User: I'm looking at a nanobody and its target, and I want to know which surface the binder covers. The target is an Hpt domain-containing protein from Candidatus Kryptonium thompsoni, possibly one domain of it.
Target sequence: MGDIPADEWKKLIKFFIDTAEEKVNQMKKALETKDLKVIQLYAHQLKGSGEAFGFQEITEISELIEQKCILDSCSDDELCKMIQKLSDTIEKFKSRYIN
Starting binder sequence: DVQLVESGGGLVHPGGSLRLSCAASGRTFSIYDVGWFRQAPGKDREFVAAIYLSLRISYYADSVQGRFTISRDNDKNSVYLQMNSLKPEDTAVYYCAAATQGPVDGAPSEFDYWGRGTQVTVSS

Folding the sequences together gives this model.
């Protein structure tokens, strides 16, 4: 359905952002226990949903996090910084839509 | 940088139709949304319609839903607003706008680039 009321479009954006925020929170929890597989899973999901929604900045950060988890190629500090950058990006977009 | 040029405005009788065009140039790959706003004398600029380019989702203000259609030219960086069943209250300057910082919900402050506007007058 390609033609919708603006209010419905606002709801779709909100749903995407709320869902993304929840997944980042799960990544943060998984980092506390160094569970790279859980972090990888949520990063993969955000990459996919970001691609589908066309939300390029979230997609790019999520792809990087996924790659680092697959390769087991960065420190916990580096991974924490990337997850925080993803969180900050989501908060930036959330503030644009919550008035 | 993105540049937007509107065309297609004019004078029509009530019930008539017009098609507005917005030609985009420059870094058009960075555009998430292209939309139309309008401003009548003495009123604030108001949202009319926009298209989220990635998913081709078109969204409309309640006042124009069912009468206006926004669409995109696949072979050109152009967006069109087909305005049917025009009413005197549709009289305004119509502005094309683009958002490049991410998807937007139709607030004018979220659109980064604006055209110069084109006048639409609906009058007997």
């Amino acid at each position: 359905m390609g033609d919708i009321p603006a209010d419905e479009w606002k709801k779709l954006i909100k749903f995407f952002i709320d869902t993304a925020e929840e997944k980042v929170n799960q990544m943060k929890k998984a980092l506390e226990t160094k569970d790279l597989k859980v972090i990888q899973l949520y990063a993969h999901q955000l990459k996919g949903s970001g691609e589908a929604f066309g939300f390029q900045e979230i997609t790019e950060i999520s792809e990087l996090i996924e790659q680092k988890c697959i390769l087991d190629s960065c420190s916990d500090d580096e991974l924490c910084k990337m997850i925080q950058k993803l969180s900050d990006t989501i908060e930036k977009f959330k503030s644009r839509y919550i008035n | 940088d993105v540049q937007l040029v509107e065309s297609g405005g004019g004078l029509v009788h009530p019930g008539g139709s017009l098609r507005l065009s917005c030609a985009a140039s420059g870094r058009t790959f960075s555009i998430y949304d292209v939309g139309w706003f309008r401003q009548a004398p003495g009123k604030d600029r108001e949202f009319v319609a926009a298209i989220y380019l990635s998913l081709r989702i078109s969204y409309y203000a309640d006042s124009v839903q069912g009468r206006f259609t926004i669409s995109r030219d696949n072979d050109k960086n152009s967006v069109y607003l087909q305005m049917n069943s025009l009413k005197p209250e549709d009289t305004a300057v119509y502005y094309c706008a683009a958002a490049t910082q991410g998807p937007v919900d139709g607030a004018p402050s979220e659109f980064d680039y604006w055209g110069r506007g084109t006048q639409v007058t609906v009058s007997s």

Model: The binder covers a largely greasy patch built from three parts of the target: the N-terminal stretch from G2 to I13, the segment from E51 to Q56, and the C-terminal helix around F93, R96 and Y97. Target W9 and F53 are prominent in it. In the binder, CDR2 lies over the N-terminal stretch and F53, while CDR3 reaches F53, F55, R96 and Y97. Numbers simply count along each chain, not by an antibody scheme. Everything here, structures and binding outcomes alike, is computed; nothing was measured in an experiment.

User: Start with L55F in CDR2 and G102S in CDR3. Tell me whether this pair affects how the binder binds the target.

Model: It seems to: binding is predicted to weaken, by a large margin. In the starting design, L55 packs against target F53, and G102 sits lightly by F93 and R96. With both changes, the model no longer places the binder reliably. Both new side chains are bulkier, which may be hard to fit, but the pair can't say which one matters. The start remains the current lead.

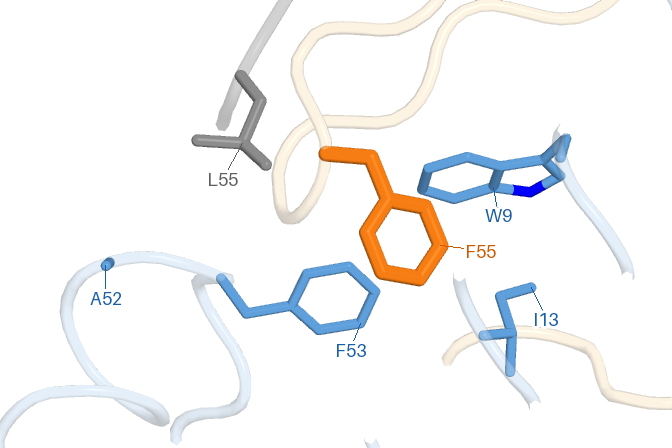
Close-up of L55F laid onto the earlier design's pose, with the old side chain gray, the new one orange and target residues W9, I13, A52 and F53 blue. In every panel, a dashed line is a polar contact in that particular model; the discussion ignores those that don't recur across predictions.

User: Next round: Y32N in CDR1 and I57L in CDR2. Assume both were introduced. Is binding to the target predicted to drop?

Model: Yes, it's predicted to drop a long way. The Y32 side chain hydrogen-bonds to the backbone of target Q56, and I57 packs on target I4 and W9. After the changes there is no dependable interface to read. Leucine is as greasy as isoleucine but shaped differently, and asparagine is smaller than tyrosine and has no ring. Either could contribute, so the cause stays open, and the lead is unchanged.

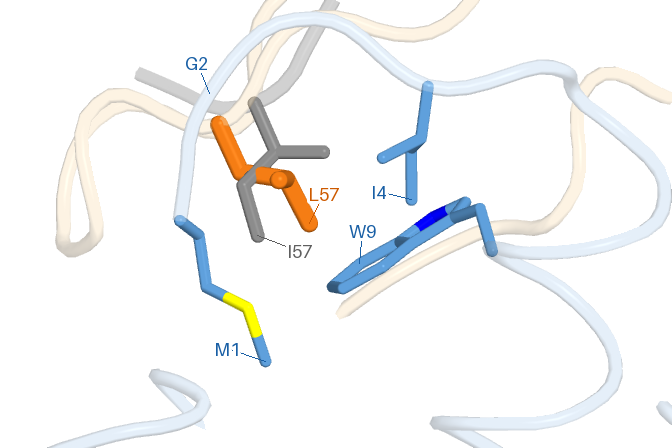
Close-up of I57L with target residues M1, G2, I4 and W9.

User: What about D33T in CDR1, on its own? Does the binder attach to the target better than before?

Model: No, it's predicted to attach less well. D33 only grazes target W9, and the variant's placement can't be trusted, so the contacts explain little. What is certain is that threonine removes a negative charge, which may matter here. The change is dropped.

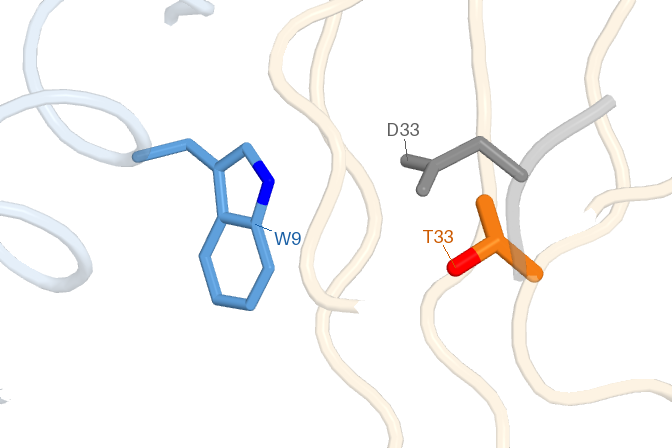
Close-up of D33T with target residue W9.

User: Now G102Y and P103S, neighbours in CDR3. Would this variant hurt the binder's grip on the target?

Model: Yes, the prediction is much weaker binding. G102 has no side chain and lies close to target F93 and R96. P103 packs on target F53 and F55, and its backbone hydrogen-bonds to Y97. The model finds no trustworthy arrangement for the variant. Perhaps a large ring crowds position 102, or a small polar serine packs poorly at 103; the round doesn't separate them. The start is still the lead.

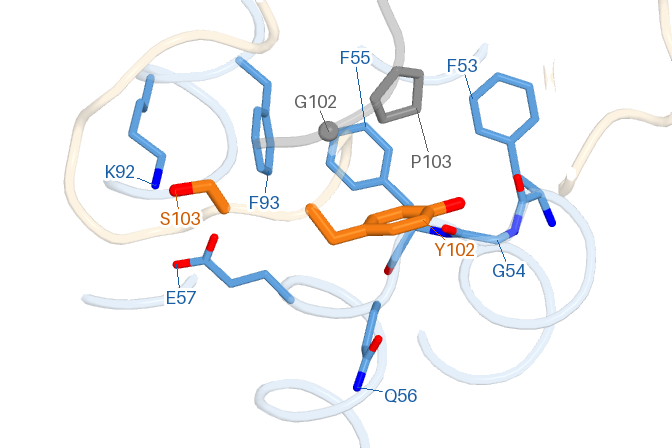
Close-up of G102Y and P103S laid onto the earlier design's pose, with target residues F53, G54, F55, Q56, E57, K92 and F93.

User: Then Y52N in CDR2 with E110Q in CDR3. Tell me whether these affect how the binder binds the target.

Model: They seem to: binding is predicted to improve. Y52 had packed on target W9 and F53 and hydrogen-bonded to the backbone of F53 and G54; N52 keeps only the packing on W9. E110 had packed on target R96. Q110 instead hydrogen-bonds with R96 through both its side chain and its backbone, and packs on Y97. Elsewhere, Y32 now packs on G54 and hydrogen-bonds to Q56, and L55 also reaches W9. Glutamine's uncharged amide suits hydrogen bonding, which may help, but the two changes came together and neither can take the credit. Both carry forward in the current lead.

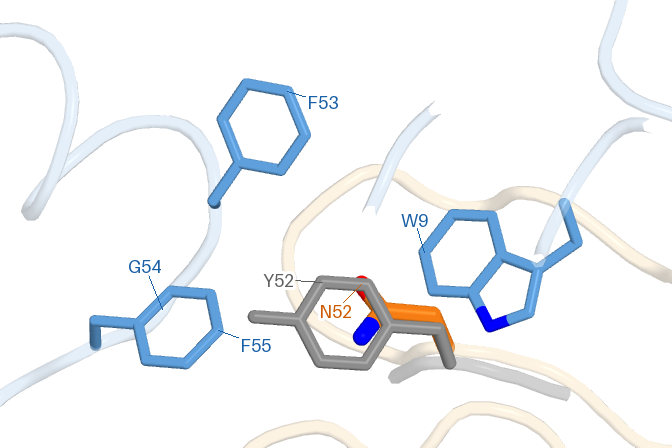
Close-up of Y52N with target residues W9, F53, G54 and F55.

User: From that lead, take Y59M in CDR2. Y59 packs on target I4, A6 and W9. Assume the change is introduced: is binding predicted to drop?

Model: Yes, predicted to drop. M59 still packs on A6 and W9 but loses I4. Around it, N52 and L55 lose their packing on W9, and Y32 loses its hydrogen bond to Q56; P103 gains W9 in return. Methionine is greasy but has no aromatic ring, and that may be what is missed. Y59 stays.

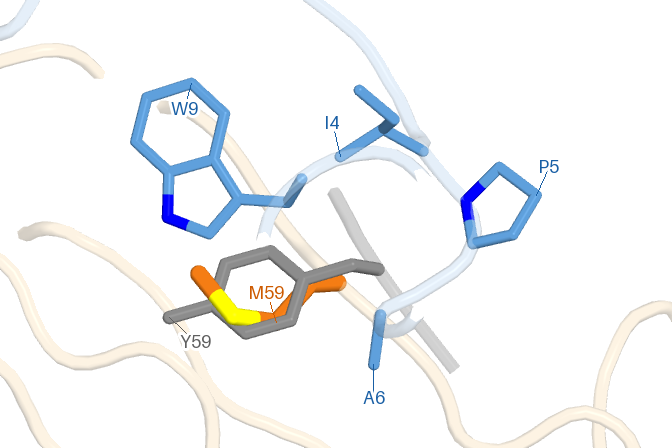
Close-up of Y59M with target residues I4, P5, A6 and W9.

User: And Y59F, which keeps the ring, together with V104D in CDR3? Does the binder attach better than the lead?

Model: No, it's predicted to attach far less well. Phenylalanine lacks only tyrosine's hydroxyl. V104 contributes a backbone hydrogen bond to target W9, and aspartate puts a charge there. No reliable interface remains to compare. The new charge beside a greasy surface is a plausible problem, but losing the hydroxyl could count too. The lead stands.

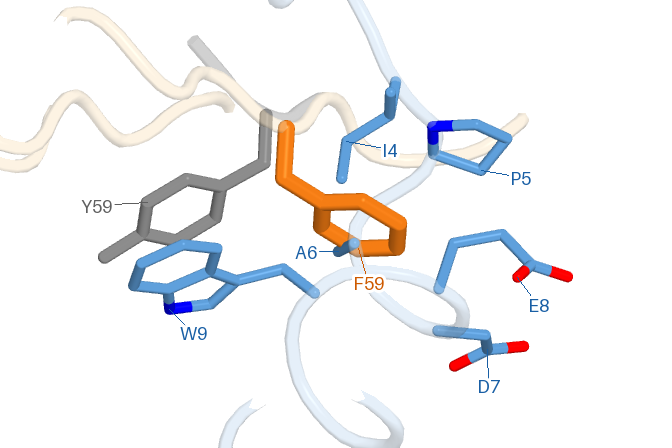
Close-up of Y59F laid onto the earlier design's pose, with target residues I4, P5, A6, D7, E8 and W9.

User: Try D33P in CDR1 with G102S in CDR3. Would that variant hurt the binder's grip?

Model: Yes, it's predicted to weaken binding. Yet S102 gains contacts: its side chain hydrogen-bonds to the backbone of target F53, it pairs backbone to backbone with G54, and it packs on F55. S54, I57 and Q101 also pick up contacts. Against that, P33 has no lasting contact, Y32 lets go of G54 and Q56, and F47 loses A6. The contacts alone don't explain the result; as with D33T, a negative charge has gone from position 33. Neither change is kept.

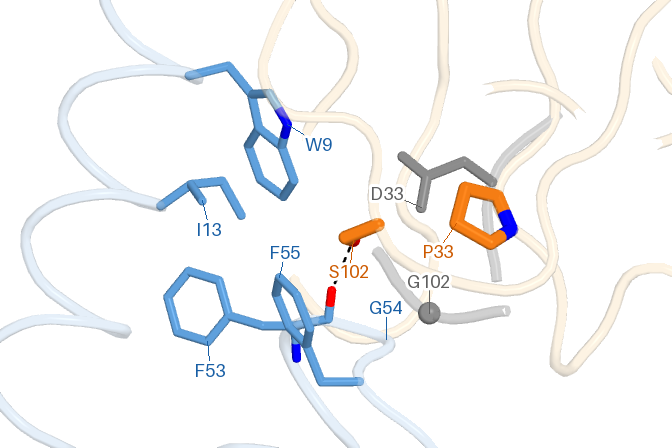
Close-up of G102S and D33P, with the old binder laid onto the new pose and target residues W9, I13, F53, G54 and F55.

User: Next, S58T in CDR2 and P103L in CDR3. Tell me whether they affect how the binder binds the target.

Model: They seem to: binding is predicted to weaken greatly. S58 pairs backbone to backbone with target G2 and I4. P103, in this lead, packs on G54 and F55 and hydrogen-bonds through its backbone to Y97. The variant has no believable placement. Leucine is greasy like proline but more flexible, so greasiness alone may not be enough at 103, though S58T might share the blame. The lead is unchanged.

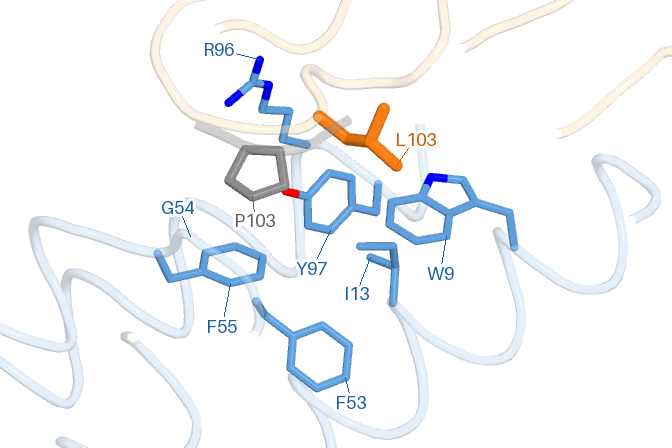
Close-up of P103L laid onto the earlier design's pose, with target residues W9, I13, F53, G54, F55, R96 and Y97.

User: Same CDR2 position, different residue: S58L, with D105Q in CDR3. Assume both were introduced. Is binding predicted to drop?

Model: Yes, and the predicted drop is large. S58 makes that backbone pairing with G2 and I4, while D105 packs on target K10 and Y97. Again the model offers no firm pose. Leucine is much bulkier than serine, and glutamine gives up a negative charge that suits the positive K10. Either might be responsible. Both are set aside.

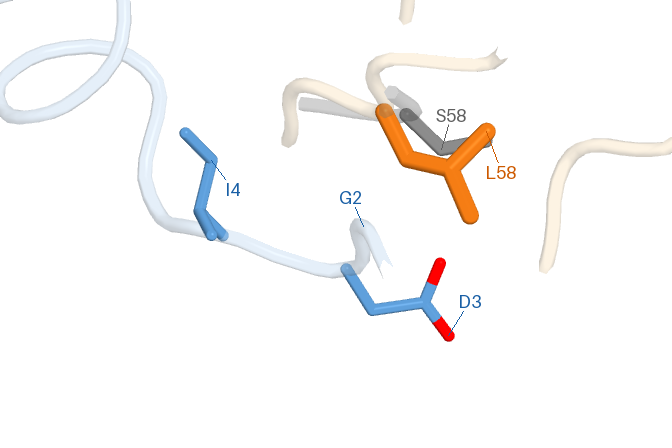
Close-up of S58L laid onto the earlier design's pose, with target residues G2, D3 and I4.

User: A single change now: S54D in CDR2. Does the binder attach better than before?

Model: No, it's predicted to attach much less well. S54 rests lightly against target E51, A52, F53 and G54, and the variant's interface can't be resolved with confidence. Aspartate would bring a negative charge near the negative E51, so repulsion is a likely reason. S54 stays in the lead.

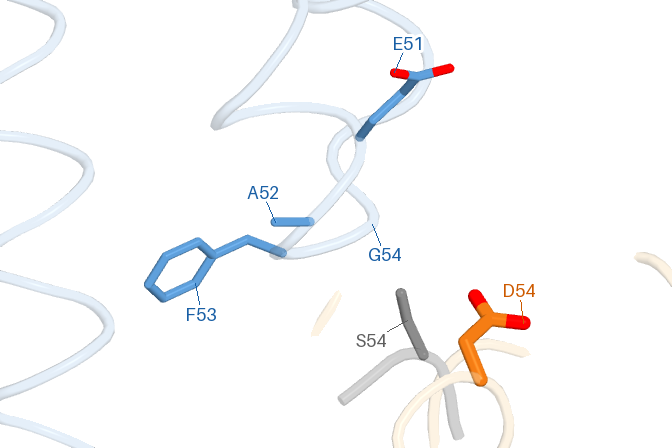
Close-up of S54D laid onto the earlier design's pose, with target residues E51, A52, F53 and G54.

User: F29S in CDR1 and V104T in CDR3: would this variant hurt the binder's grip on the target?

Model: No, it's predicted to improve it. Position 29 has no steady contact with the target before or after. T104 keeps the backbone hydrogen bond to target W9, as might be expected, since threonine is close to valine in size. P103 gains a backbone hydrogen bond to R96, while Y32 loses its bond to Q56. These shifts don't fully explain the gain, and the two changes aren't separated. Both join Y52N and E110Q in the current lead.

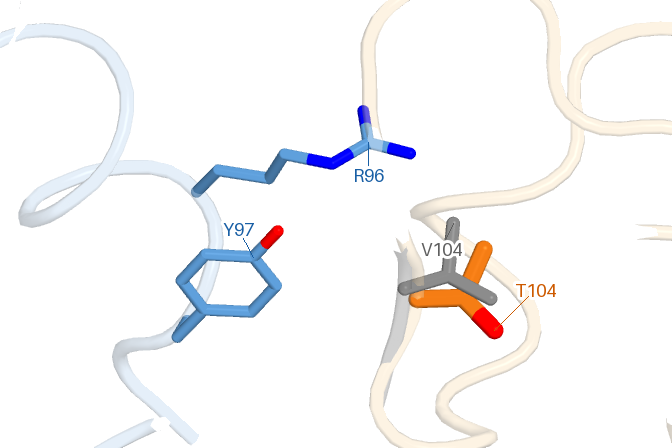
Close-up of V104T with target residues R96 and Y97.

User: With that lead, consider Q101R in CDR3, near target F93 and R96. Tell me whether it affects how the binder binds the target.

Model: It seems to: binding is predicted to weaken. Q101 touches F93 and R96 only lightly. R101 brings a positive charge close to the positive R96, and repulsion between them probably costs binding. Q101 is retained.

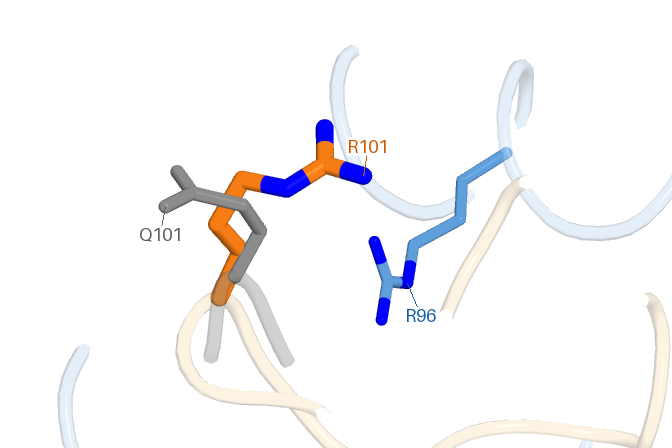
Close-up of Q101R with target residue R96.

User: Back to position 59 in CDR2, with Y59Q alone. Is binding predicted to drop?

Model: Yes, predicted to drop sharply. Q59 still packs on target A6 and W9 but loses I4, and neighbouring I57 loses I4 as well. Glutamine is polar and has no ring, a poor match for this greasy spot. The lead keeps Y59.

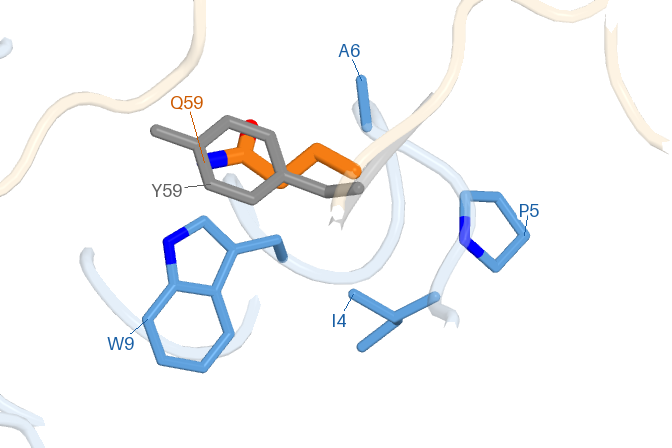
Close-up of Y59Q with target residues I4, P5, A6 and W9.

User: L55F in CDR2 again, this time with D105W in CDR3. Does the binder attach to the target better than before?

Model: No, the prediction is far poorer attachment. In this lead, L55 packs on target A52, F53 and G54, and D105 on K10 and Y97. The variant yields no secure pose. Phenylalanine is larger than leucine, and tryptophan swaps a small negative side chain for a big neutral one. Size could be the trouble at either position, or both. Neither is adopted.

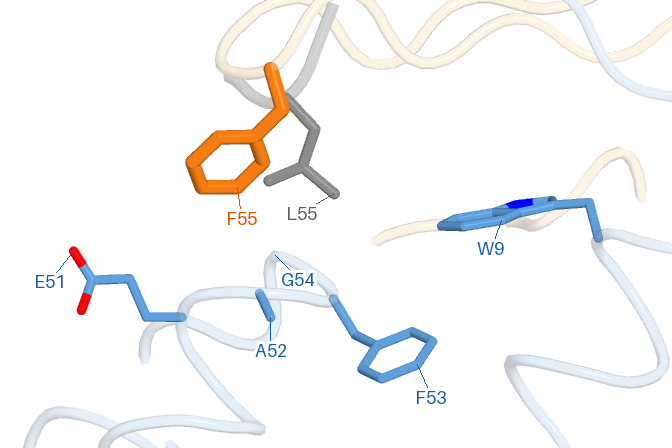
Close-up of L55F laid onto the earlier design's pose, with target residues W9, E51, A52, F53 and G54.

User: Y32T in CDR1, then. Y32 now only brushes target G54 and Q56. Would the change hurt the binder's grip?

Model: No, it's predicted to improve it. T32 still lightly touches G54. The N52 side chain gains a hydrogen bond to the backbone of target F53, though Y59 loses its packing on I4. Since Y32 was doing little in this lead, a smaller residue may cost nothing there and leave its surroundings freer to settle. This change stands alone, so the predicted gain belongs to it. Y32T enters the current lead.

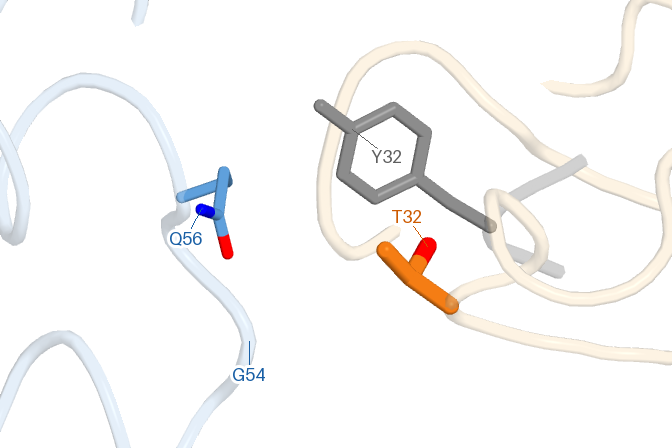
Close-up of Y32T with target residues G54 and Q56.

User: On top of that, S58T in CDR2 with P103S in CDR3. Tell me whether they affect how the binder binds the target.

Model: They seem to: binding is predicted to weaken severely. T58 keeps the backbone pairing with target G2 and I4 and even adds a hydrogen bond to D3. S103 loses the packing on G54 and F55, and its backbone bonds to W9 instead of R96 and Y97. Nearby, T104 loses W9, D105 loses Y97, and Q110 loses its backbone bond to R96. A few small contacts appear elsewhere. The losses cluster around 103, which suggests that serine is too small and polar there, but S58T isn't cleared. The lead stays as it was.

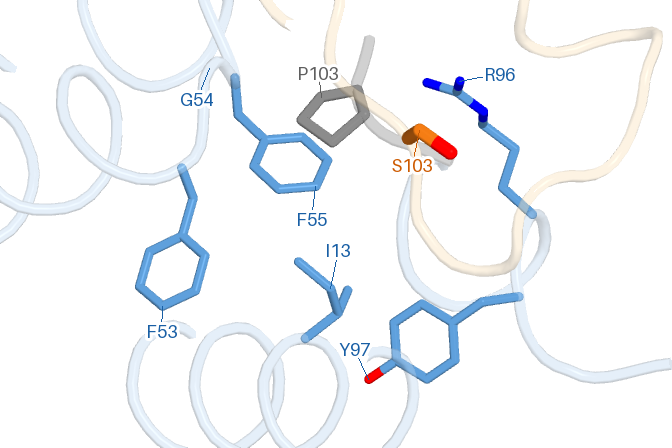
Close-up of P103S with target residues I13, F53, G54, F55, R96 and Y97.

User: So which design comes out best overall?

Model: The lead after Y32T. It carries F29S, Y32T, Y52N, V104T and E110Q, and is predicted to bind far better than the start, with a confidently modelled interface.
Best design sequence: DVQLVESGGGLVHPGGSLRLSCAASGRTSSITDVGWFRQAPGKDREFVAAINLSLRISYYADSVQGRFTISRDNDKNSVYLQMNSLKPEDTAVYYCAAATQGPTDGAPSQFDYWGRGTQVTVSS

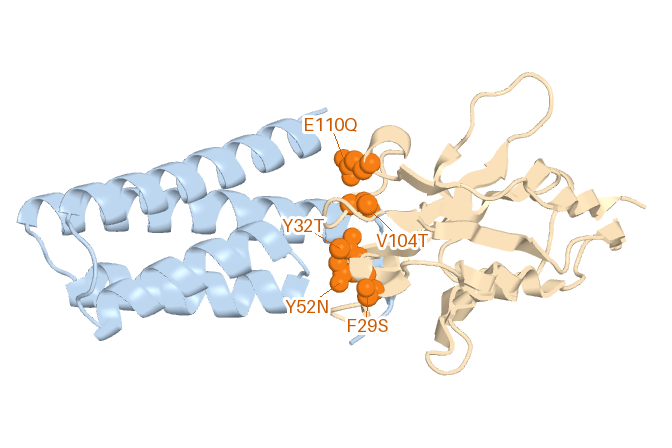
The whole final complex, with the target pale blue, the binder pale orange and the side chains that differ from the start shown as orange spheres.

User: What does this target want from a binder, then?

Model: Going by what the predictions favor, a greasy, well-shaped CDR2 over target I4, A6, W9 and F53. Keep tyrosine at 59: methionine and glutamine each did worse alone, and phenylalanine failed in a pair. Keep leucine at 55 and isoleucine at 57, though their replacements were tested only in pairs. Keep serine at 58, where the backbone pairs with G2 and I4; threonine and leucine appeared only in losing pairs. Small asparagine at 52 is acceptable.

In CDR3, proline at 103 looks valuable against G54 and F55, and glycine at 102 and aspartate at 105 are the safer choices, again on paired evidence. Threonine at 104 and glutamine at 110, beside R96 and Y97, both arrived in winning pairs.

In CDR1, keep aspartate at 33, while a small threonine works at 32.

Above all, mind charge: avoid a negative side chain at 54, near E51, and a positive one at 101, near R96. And don't just count contacts, since one variant gained several and was still predicted to bind less well.